Our starting design is a nanobody that lays its CDR3 loop between a strand and a helical face of the target, a putative secreted zinc-dependent protease from Hymenobacteraceae. Every structure and binding outcome here is a computer prediction, not a measurement.

The target: MSLSFISLWLSTLLFSPSPAAKPEPKPAAVEASVSMIPWSGQKRLTWDDFAGSPASENQHHALTSTNMEMKVKCEKNQLKFRVEAVFNPRESWTKNRKSAALLAHEQLHFDLTELHARMLRKRLAELPNACSRGAADLNRYANEAFTNWHKEQDLYDSQCHHGLDKARQQEWVENVAARLLELEQYAS

The starting nanobody: QVQLVESGGGLVQAGDSLRLSCAASGRTSSIRTAAWFRQAPGKEREFVAAIRWSDGDTYYADSVRGRFTISKDNAKNTVNLRMNSLKSEDTAIYYCAAVNFELLNNFDILSLFAYWGQGTQVTVSS

Here is the predicted structure of the unmutated complex.
Amino acid sequence: MSLSFISLWLSTLLFSPSPAAKPEPKPAAVEASVSMIPWSGQKRLTWDDFAGSPASENQHHALTSTNMEMKVKCEKNQLKFRVEAVFNPRESWTKNRKSAALLAHEQLHFDLTELHARMLRKRLAELPNACSRGAADLNRYANEAFTNWHKEQDLYDSQCHHGLDKARQQEWVENVAARLLELEQYAS
Amino acid sequence: QVQLVESGGGLVQAGDSLRLSCAASGRTSSIRTAAWFRQAPGKEREFVAAIRWSDGDTYYADSVRGRFTISKDNAKNTVNLRMNSLKSEDTAIYYCAAVNFELLNNFDILSLFAYWGQGTQVTVSS
Repeated sequence: MSLSFISLWLSTLLFSPSPAAKPEPKPAAVEASVSMIPWSGQKRLTWDDFAGSPASENQHHALTSTNMEMKVKCEKNQLKFRVEAVFNPRESWTKNRKSAALLAHEQLHFDLTELHARMLRKRLAELPNACSRGAADLNRYANEAFTNWHKEQDLYDSQCHHGLDKARQQEWVENVAARLLELEQYAS
Repeated sequence: QVQLVESGGGLVQAGDSLRLSCAASGRTSSIRTAAWFRQAPGKEREFVAAIRWSDGDTYYADSVRGRFTISKDNAKNTVNLRMNSLKSEDTAIYYCAAVNFELLNNFDILSLFAYWGQGTQVTVSS
């Protein structure tokens, strides 16, 4: 079972999308079969991972679709769970495929999702074994994690002005990296 | 932050069909598992049917398998229960339930479901 807290964050830059006066090239490899990307400490997103189509009327220059997915089962009266931070290529797009700064901003939305996933995994490790006794706390812990994750995602964009405040962006990058390291034992 | 409201209950005759609907509002995109439960007078609430968002797989209690069909309509944000060949034993308050994670089994554990409707009465007379 997956816990899905679908959240979309938008970034703004002063760039117009390319004109669409000619027929678009036919997609060769990336279309309806693009699957979710799990977070990785080894491989960062690239703009090729942003497979969605931008809304031309929207002033935002990129959108990252990221989520915490949680699967739950009861096995021999033991509550089992898996929490995974994922990125959705089909729901994620950019109007500016040349900006490394914009990509770094969008990557941190994904890093924040993994950070909150690690915090949730830590809390879930403390649940009672018996499936019935753990279930109510499971719901509460998951809801609190989703709420706190949304709040911090919103704070990130607010303080960074959607990536335009380079000094605050760097502070956030360093803070999140340190917090991920503190919780590395809860990586999946 | 999900609210559920059931509708479609009523008084019917044995052998009739009835369709229940559960309207979801609020943060509906977060729903990953939904289910119908029922509670007859003097009995505990019991599992009826469940549906998973990721694959659309459905699950049924043995007492309703083959007669009831659970489905979802993402455009209307509804979870529906079509009940065919109703029996007097199906008389109960029917509750819609949902949760924001994917349940892989054990749909009968009520505490795994975070959101509940107020219920709709189904009465099947002989």

Numbering runs sequentially along each chain, without an antibody scheme. The binder's Glu102 and Leu104 pair backbone to backbone with the target strand at Met70 and Val72. Its Phe101 nestles among the target's Leu3, Met70, Val72, Leu138 and Asn139, and the backbone at binder positions 111 and 112 hydrogen-bonds to Asn139. Each step modifies the best design so far, the reference.

Once the R32H+N100Y+N105Y variant is adopted, the binder is predicted to bind far more loosely. Its Arg32 and Asn100 had held the target's N-terminal segment, and its Asn105 had hydrogen-bonded to the backbone of target Cys74. With rings at all three positions, no reliable pose emerges, so we cannot single out a cause. The reference stands.

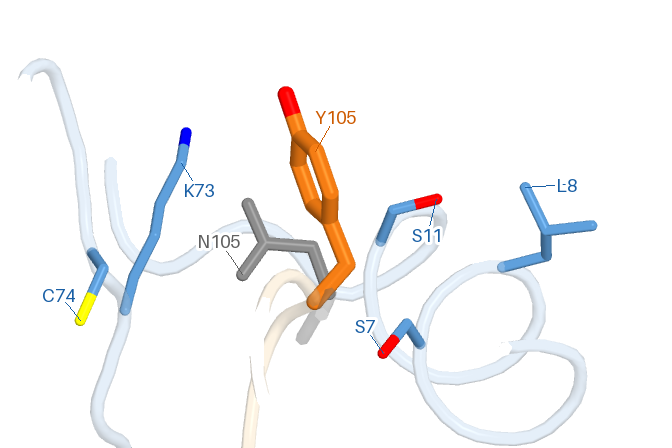
N105Y near target Lys73 and Cys74, with the old side chain gray, the new one orange and target residues blue. Dashes in these pictures mark polar contacts in a single prediction; the text goes by what most predictions agree on, which may be fewer bonds.

So here's the deal with S29G+F101Y+E102L: it is predicted to bind worse. Leu102 keeps the strand pairing, which needs only backbone. But the pose shifts, Gly29 gives up a faint contact, Tyr101 lacks the phenylalanine's contacts with target Leu3 and Asn139, and the binder's Leu112 loses its bond to Asn139. We discard the set.

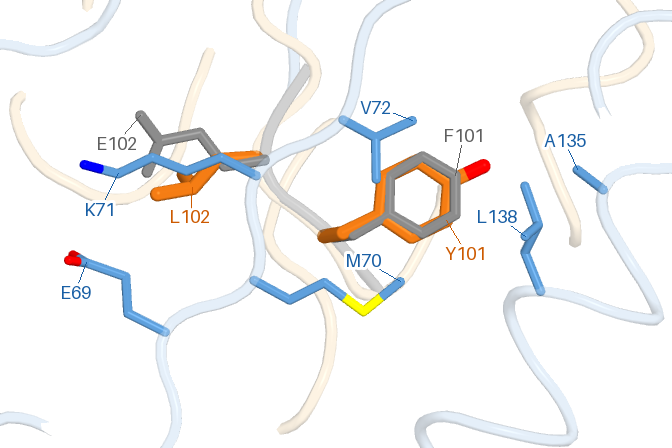
E102L and F101Y beside target Glu69 to Val72 and Leu138, with the old binder overlaid on the new pose.

Should S29Y+F101Y+N105R be made, recognition of the target is expected to deteriorate. Tyr29 reaches target His150, but Arg105 drops the hydrogen bond to target Cys74, which the binder's Asn106 picks up. The bond from binder Leu112 to Asn139 goes again, and binder Glu102 approaches target Glu69, where like charges may repel. Nothing carries forward.

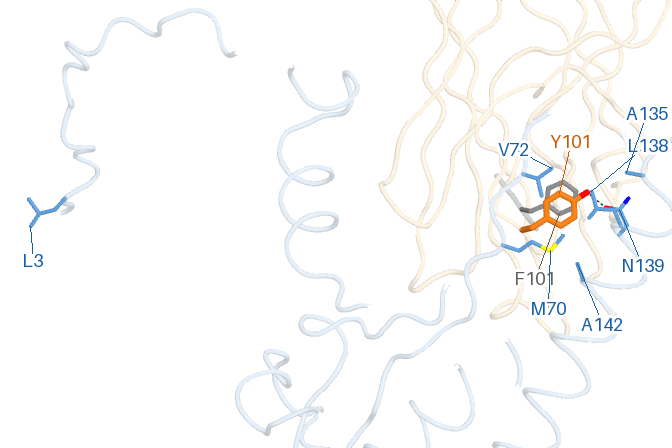
F101Y among target Met70, Val72, Leu138 and Asn139.

Against the reference, S54L likely wins on binding, and we keep it. The serine, in CDR2, had no consistent contact, and the leucine only grazes target Glu69. However, the binder's Arg32 now forms a salt bridge with that glutamate, so the benefit may be indirect.

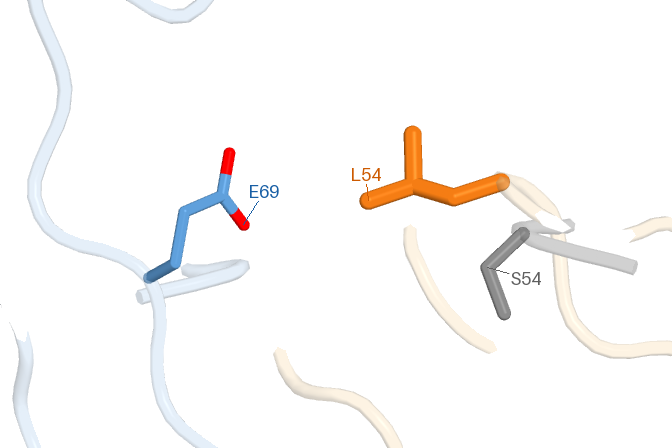
S54L next to target Glu69.

With F101I+E102M+Y115N, the binder appears in the model to bind less tightly. Ile101 and Met102 keep their predecessors' partners, while Asn115 loses a light touch on target Asn143, and the binder's Ser111 loses its backbone bond to Asn139. Perhaps isoleucine fills the hydrophobic pocket less well than a ring, but this combination cannot tell us. The reference stays.

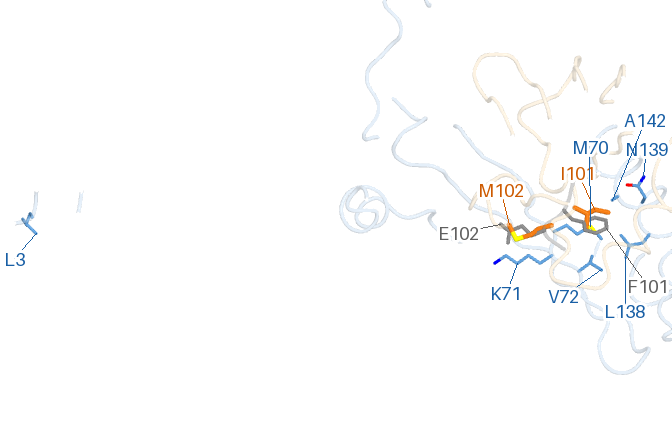
F101I and E102M against target Met70, Lys71, Val72 and Leu138.

Once R32K+I109V+Y115W is adopted, predicted binding loosens, so we leave it behind. Val109 and Trp115 only brush the target's helical face, as their predecessors did. The clearest change is that Lys32, though still positive, loses the salt bridge to target Glu69, possibly for want of arginine's reach.

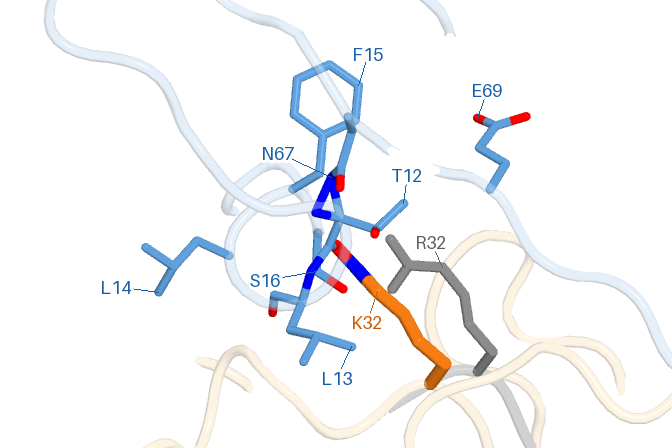
R32K near target Asn67 and Glu69.

Here's the deal with N100D+S111L+L112I: predicted binding is far worse, and the reference holds. The binder's Ser111 and Leu112 had bonded to target Asn139 through their backbone, and its Asn100 had skimmed Asn143. Extra bulk at 111 or branching at 112 might disturb that arrangement, but without a dependable pose this is conjecture.

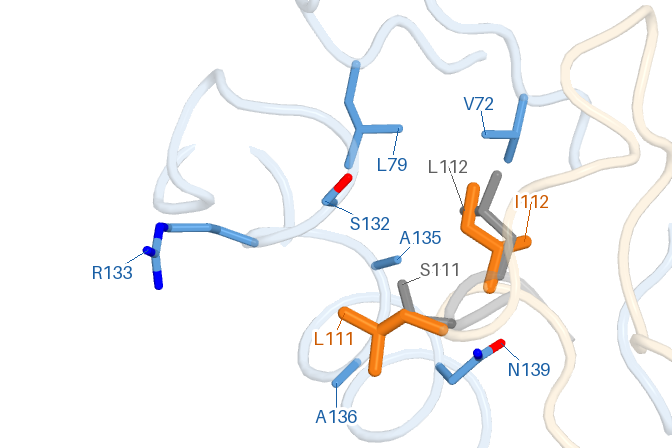
S111L and L112I near target Ala135, Ala136 and Asn139, with the variant overlaid on the earlier pose.

Should R27L+F101Y+L112F be made, recognition is predicted to improve, and this becomes the reference. Leu27 gives up the arginine's contact with target His150. Tyr101 keeps the hydrophobic pocket and adds a hydrogen bond to target Asn139. Phe112 retains the leucine's contacts and extends to target Val72, Cys74 and Leu138, plausibly filling the space between strand and helix. F101Y also appeared in two losing steps, so its value may depend on its neighbours.

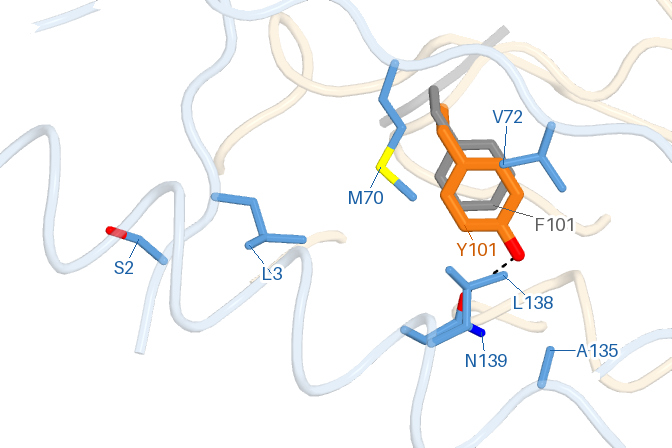
F101Y with target Met70, Val72, Leu138 and Asn139.

Against that reference, N100H+S111G+A114G likely wins on binding, and all three substitutions carry forward. Where Asn100 only grazed target Ala142, His100 rests on Asn143 and Phe146. Gly111 surrenders the serine's hydrogen bonds, while Gly114 gains a backbone bond to target Asn139. Glycine's flexibility may let the loop resettle: the binder's Tyr101 reaches Ala142 and its Tyr115 meets Asn143, although its Phe112 leaves Cys74 and Leu138.

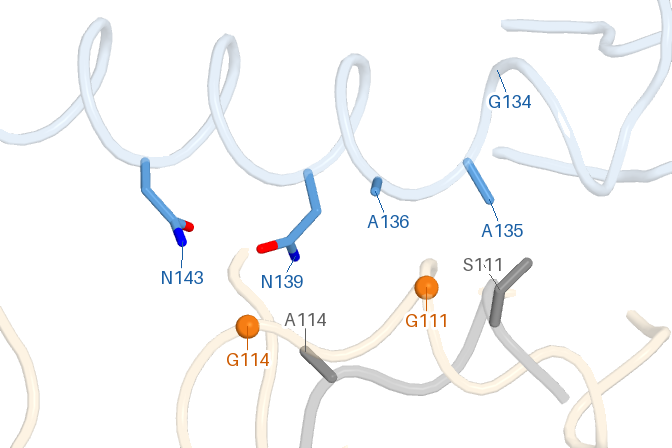
S111G and A114G along target Ala135, Ala136, Asn139 and Asn143.

With L54S+H100R+E102S, the modelled binder appears to bind less tightly. Ser54 loses touch with target Glu69, and Arg100 keeps Phe146 but trades Asn143 for Ala142. Ser102 preserves the strand pairing, yet cannot make the salt bridge that Glu102 forms with target Lys71 in the reference. Any of these could contribute, and we keep none.

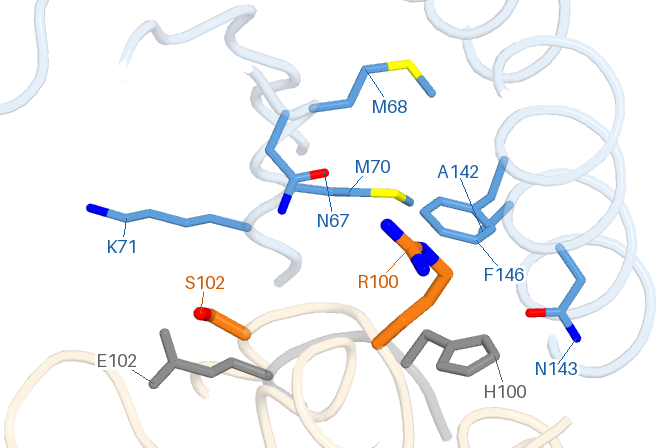
H100R and E102S near target Met70, Lys71, Asn143 and Phe146.

Once G111D is adopted, the binder is expected to bind about as before. The aspartate lies against target Ala135 and Ala136, which glycine merely brushed, and restores a backbone bond to Asn139. Those contacts may be offset by the cost of bringing a charge against small nonpolar residues. The reference keeps its glycine.

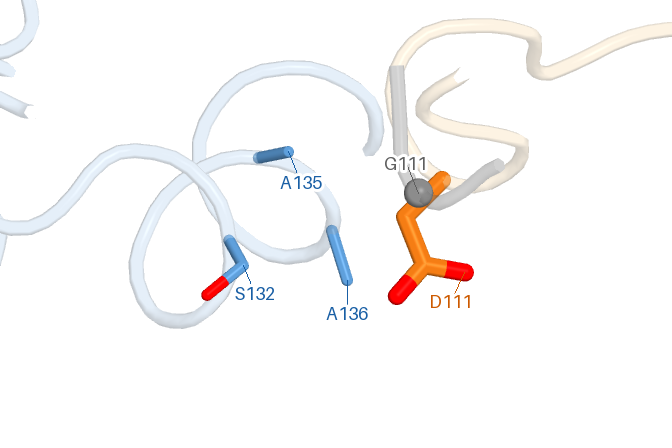
G111D beside target Ser132, Ala135 and Ala136.

Now here's the deal with L27Q+L54R+G114E: it is predicted to bind far worse. Leu27 touches target His150 in the current reference, whereas Gln27 bonds to Ser2. Arg54 brings a positive charge near target Lys71, and Glu114 exchanges the backbone bond to Asn139 for a hydrogen bond to Asn143. Repulsion and lost packing along the helix probably outweigh the new bonds, and we set the variant aside.

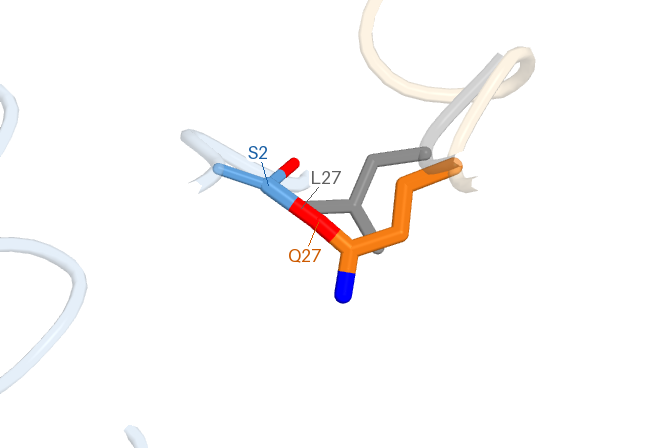
L27Q at target Ser2, with the old binder overlaid on the new pose.

Should S30Q be made, predicted recognition deteriorates, so the serine stays. The glutamine keeps the contact with target Phe146 and even adds a hydrogen bond to His150. The pose shifts, but the contacts do not explain the loss.

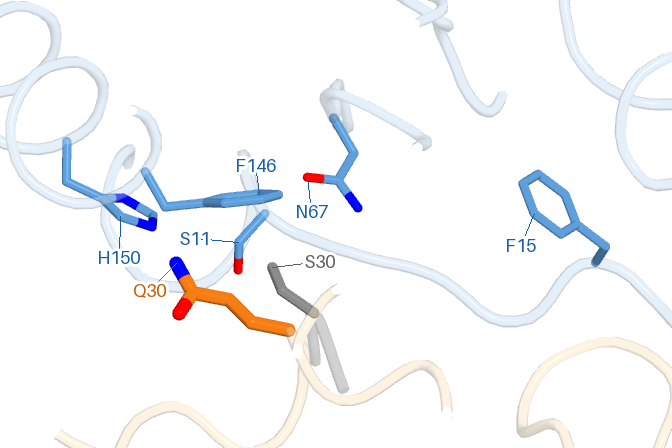
S30Q beside target Phe146 and His150.

Against the reference, I31S+L54S+N105D likely loses on binding by a wide margin. Ser31 finds target Ser4, but Ser54 leaves Glu69 and the salt bridge from binder Arg32 disappears. Asp105 loses the bond to the backbone of target Cys74, plausibly because aspartate lacks asparagine's hydrogen-bond donor. CDR1 also comes off the helix. The reference is unchanged.

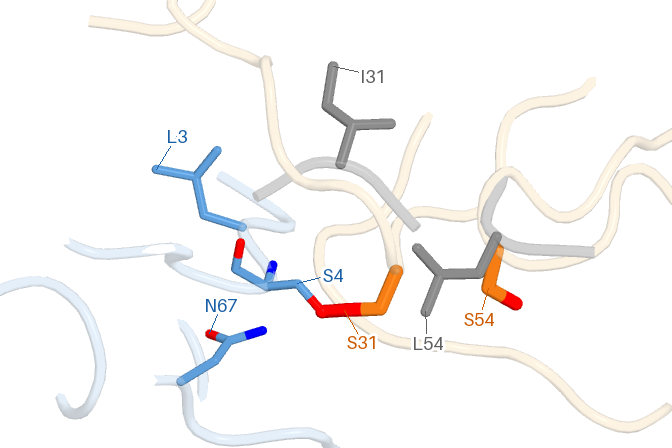
I31S and L54S with target Leu3, Ser4 and Asn67, the old binder overlaid on the new pose.

With I31F+G114D+Y115H, the binder appears to bind less tightly in the prediction. Position 31 makes no lasting contact either way. Asp114 touches target Asn139 without glycine's backbone bond, and His115 lets go of Asn143. The binder's Leu27, Ser30 and His100 also lose helical contacts, suggesting a poorer fit along that face. We keep the reference.

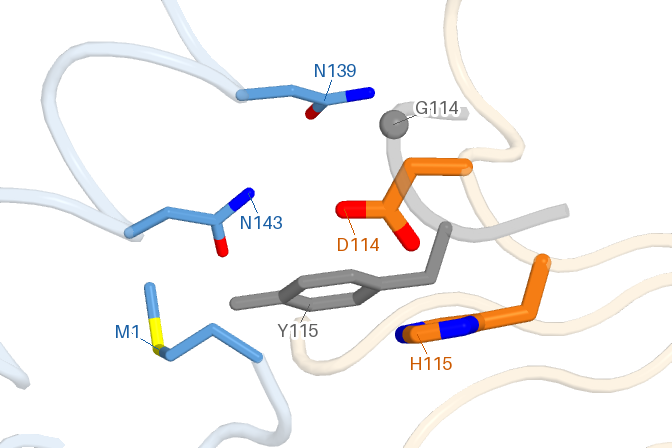
G114D and Y115H near target Asn139 and Asn143.

The best design overall therefore carries R27L+S54L+N100H+F101Y+S111G+L112F+A114G. It has a confidently modelled interface and is predicted to bind far better than the start.

Its sequence: QVQLVESGGGLVQAGDSLRLSCAASGLTSSIRTAAWFRQAPGKEREFVAAIRWLDGDTYYADSVRGRFTISKDNAKNTVNLRMNSLKSEDTAIYYCAAVHYELLNNFDILGFFGYWGQGTQVTVSS

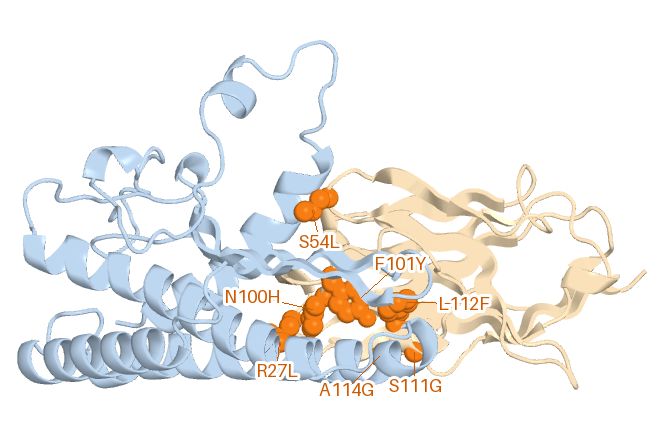
The final complex, with the target pale blue, the binder pale orange and side chains that differ from the start as orange spheres.

So what does this target want? The predictions favor backbone pairing from binder positions 102 and 104 to its strand, with aromatic side chains at 101 and 112 between strand and helix. They favor Arg32 and Glu102 opposite the target's Glu69 and Lys71, leucine at 54, and asparagine at 105 bonding to target Cys74. Along the helix, they favor the binder's His100, Tyr115 and a small Ser30, with glycine at 114 offering its backbone to target Asn139. Position 111 accepts glycine or aspartate.

They argue against placing like charges together, putting acidic residues at 114, and assuming that an extra hydrogen bond will help. Only S54L, G111D and S30Q were tried alone, so the other preferences remain inferences from combined substitutions.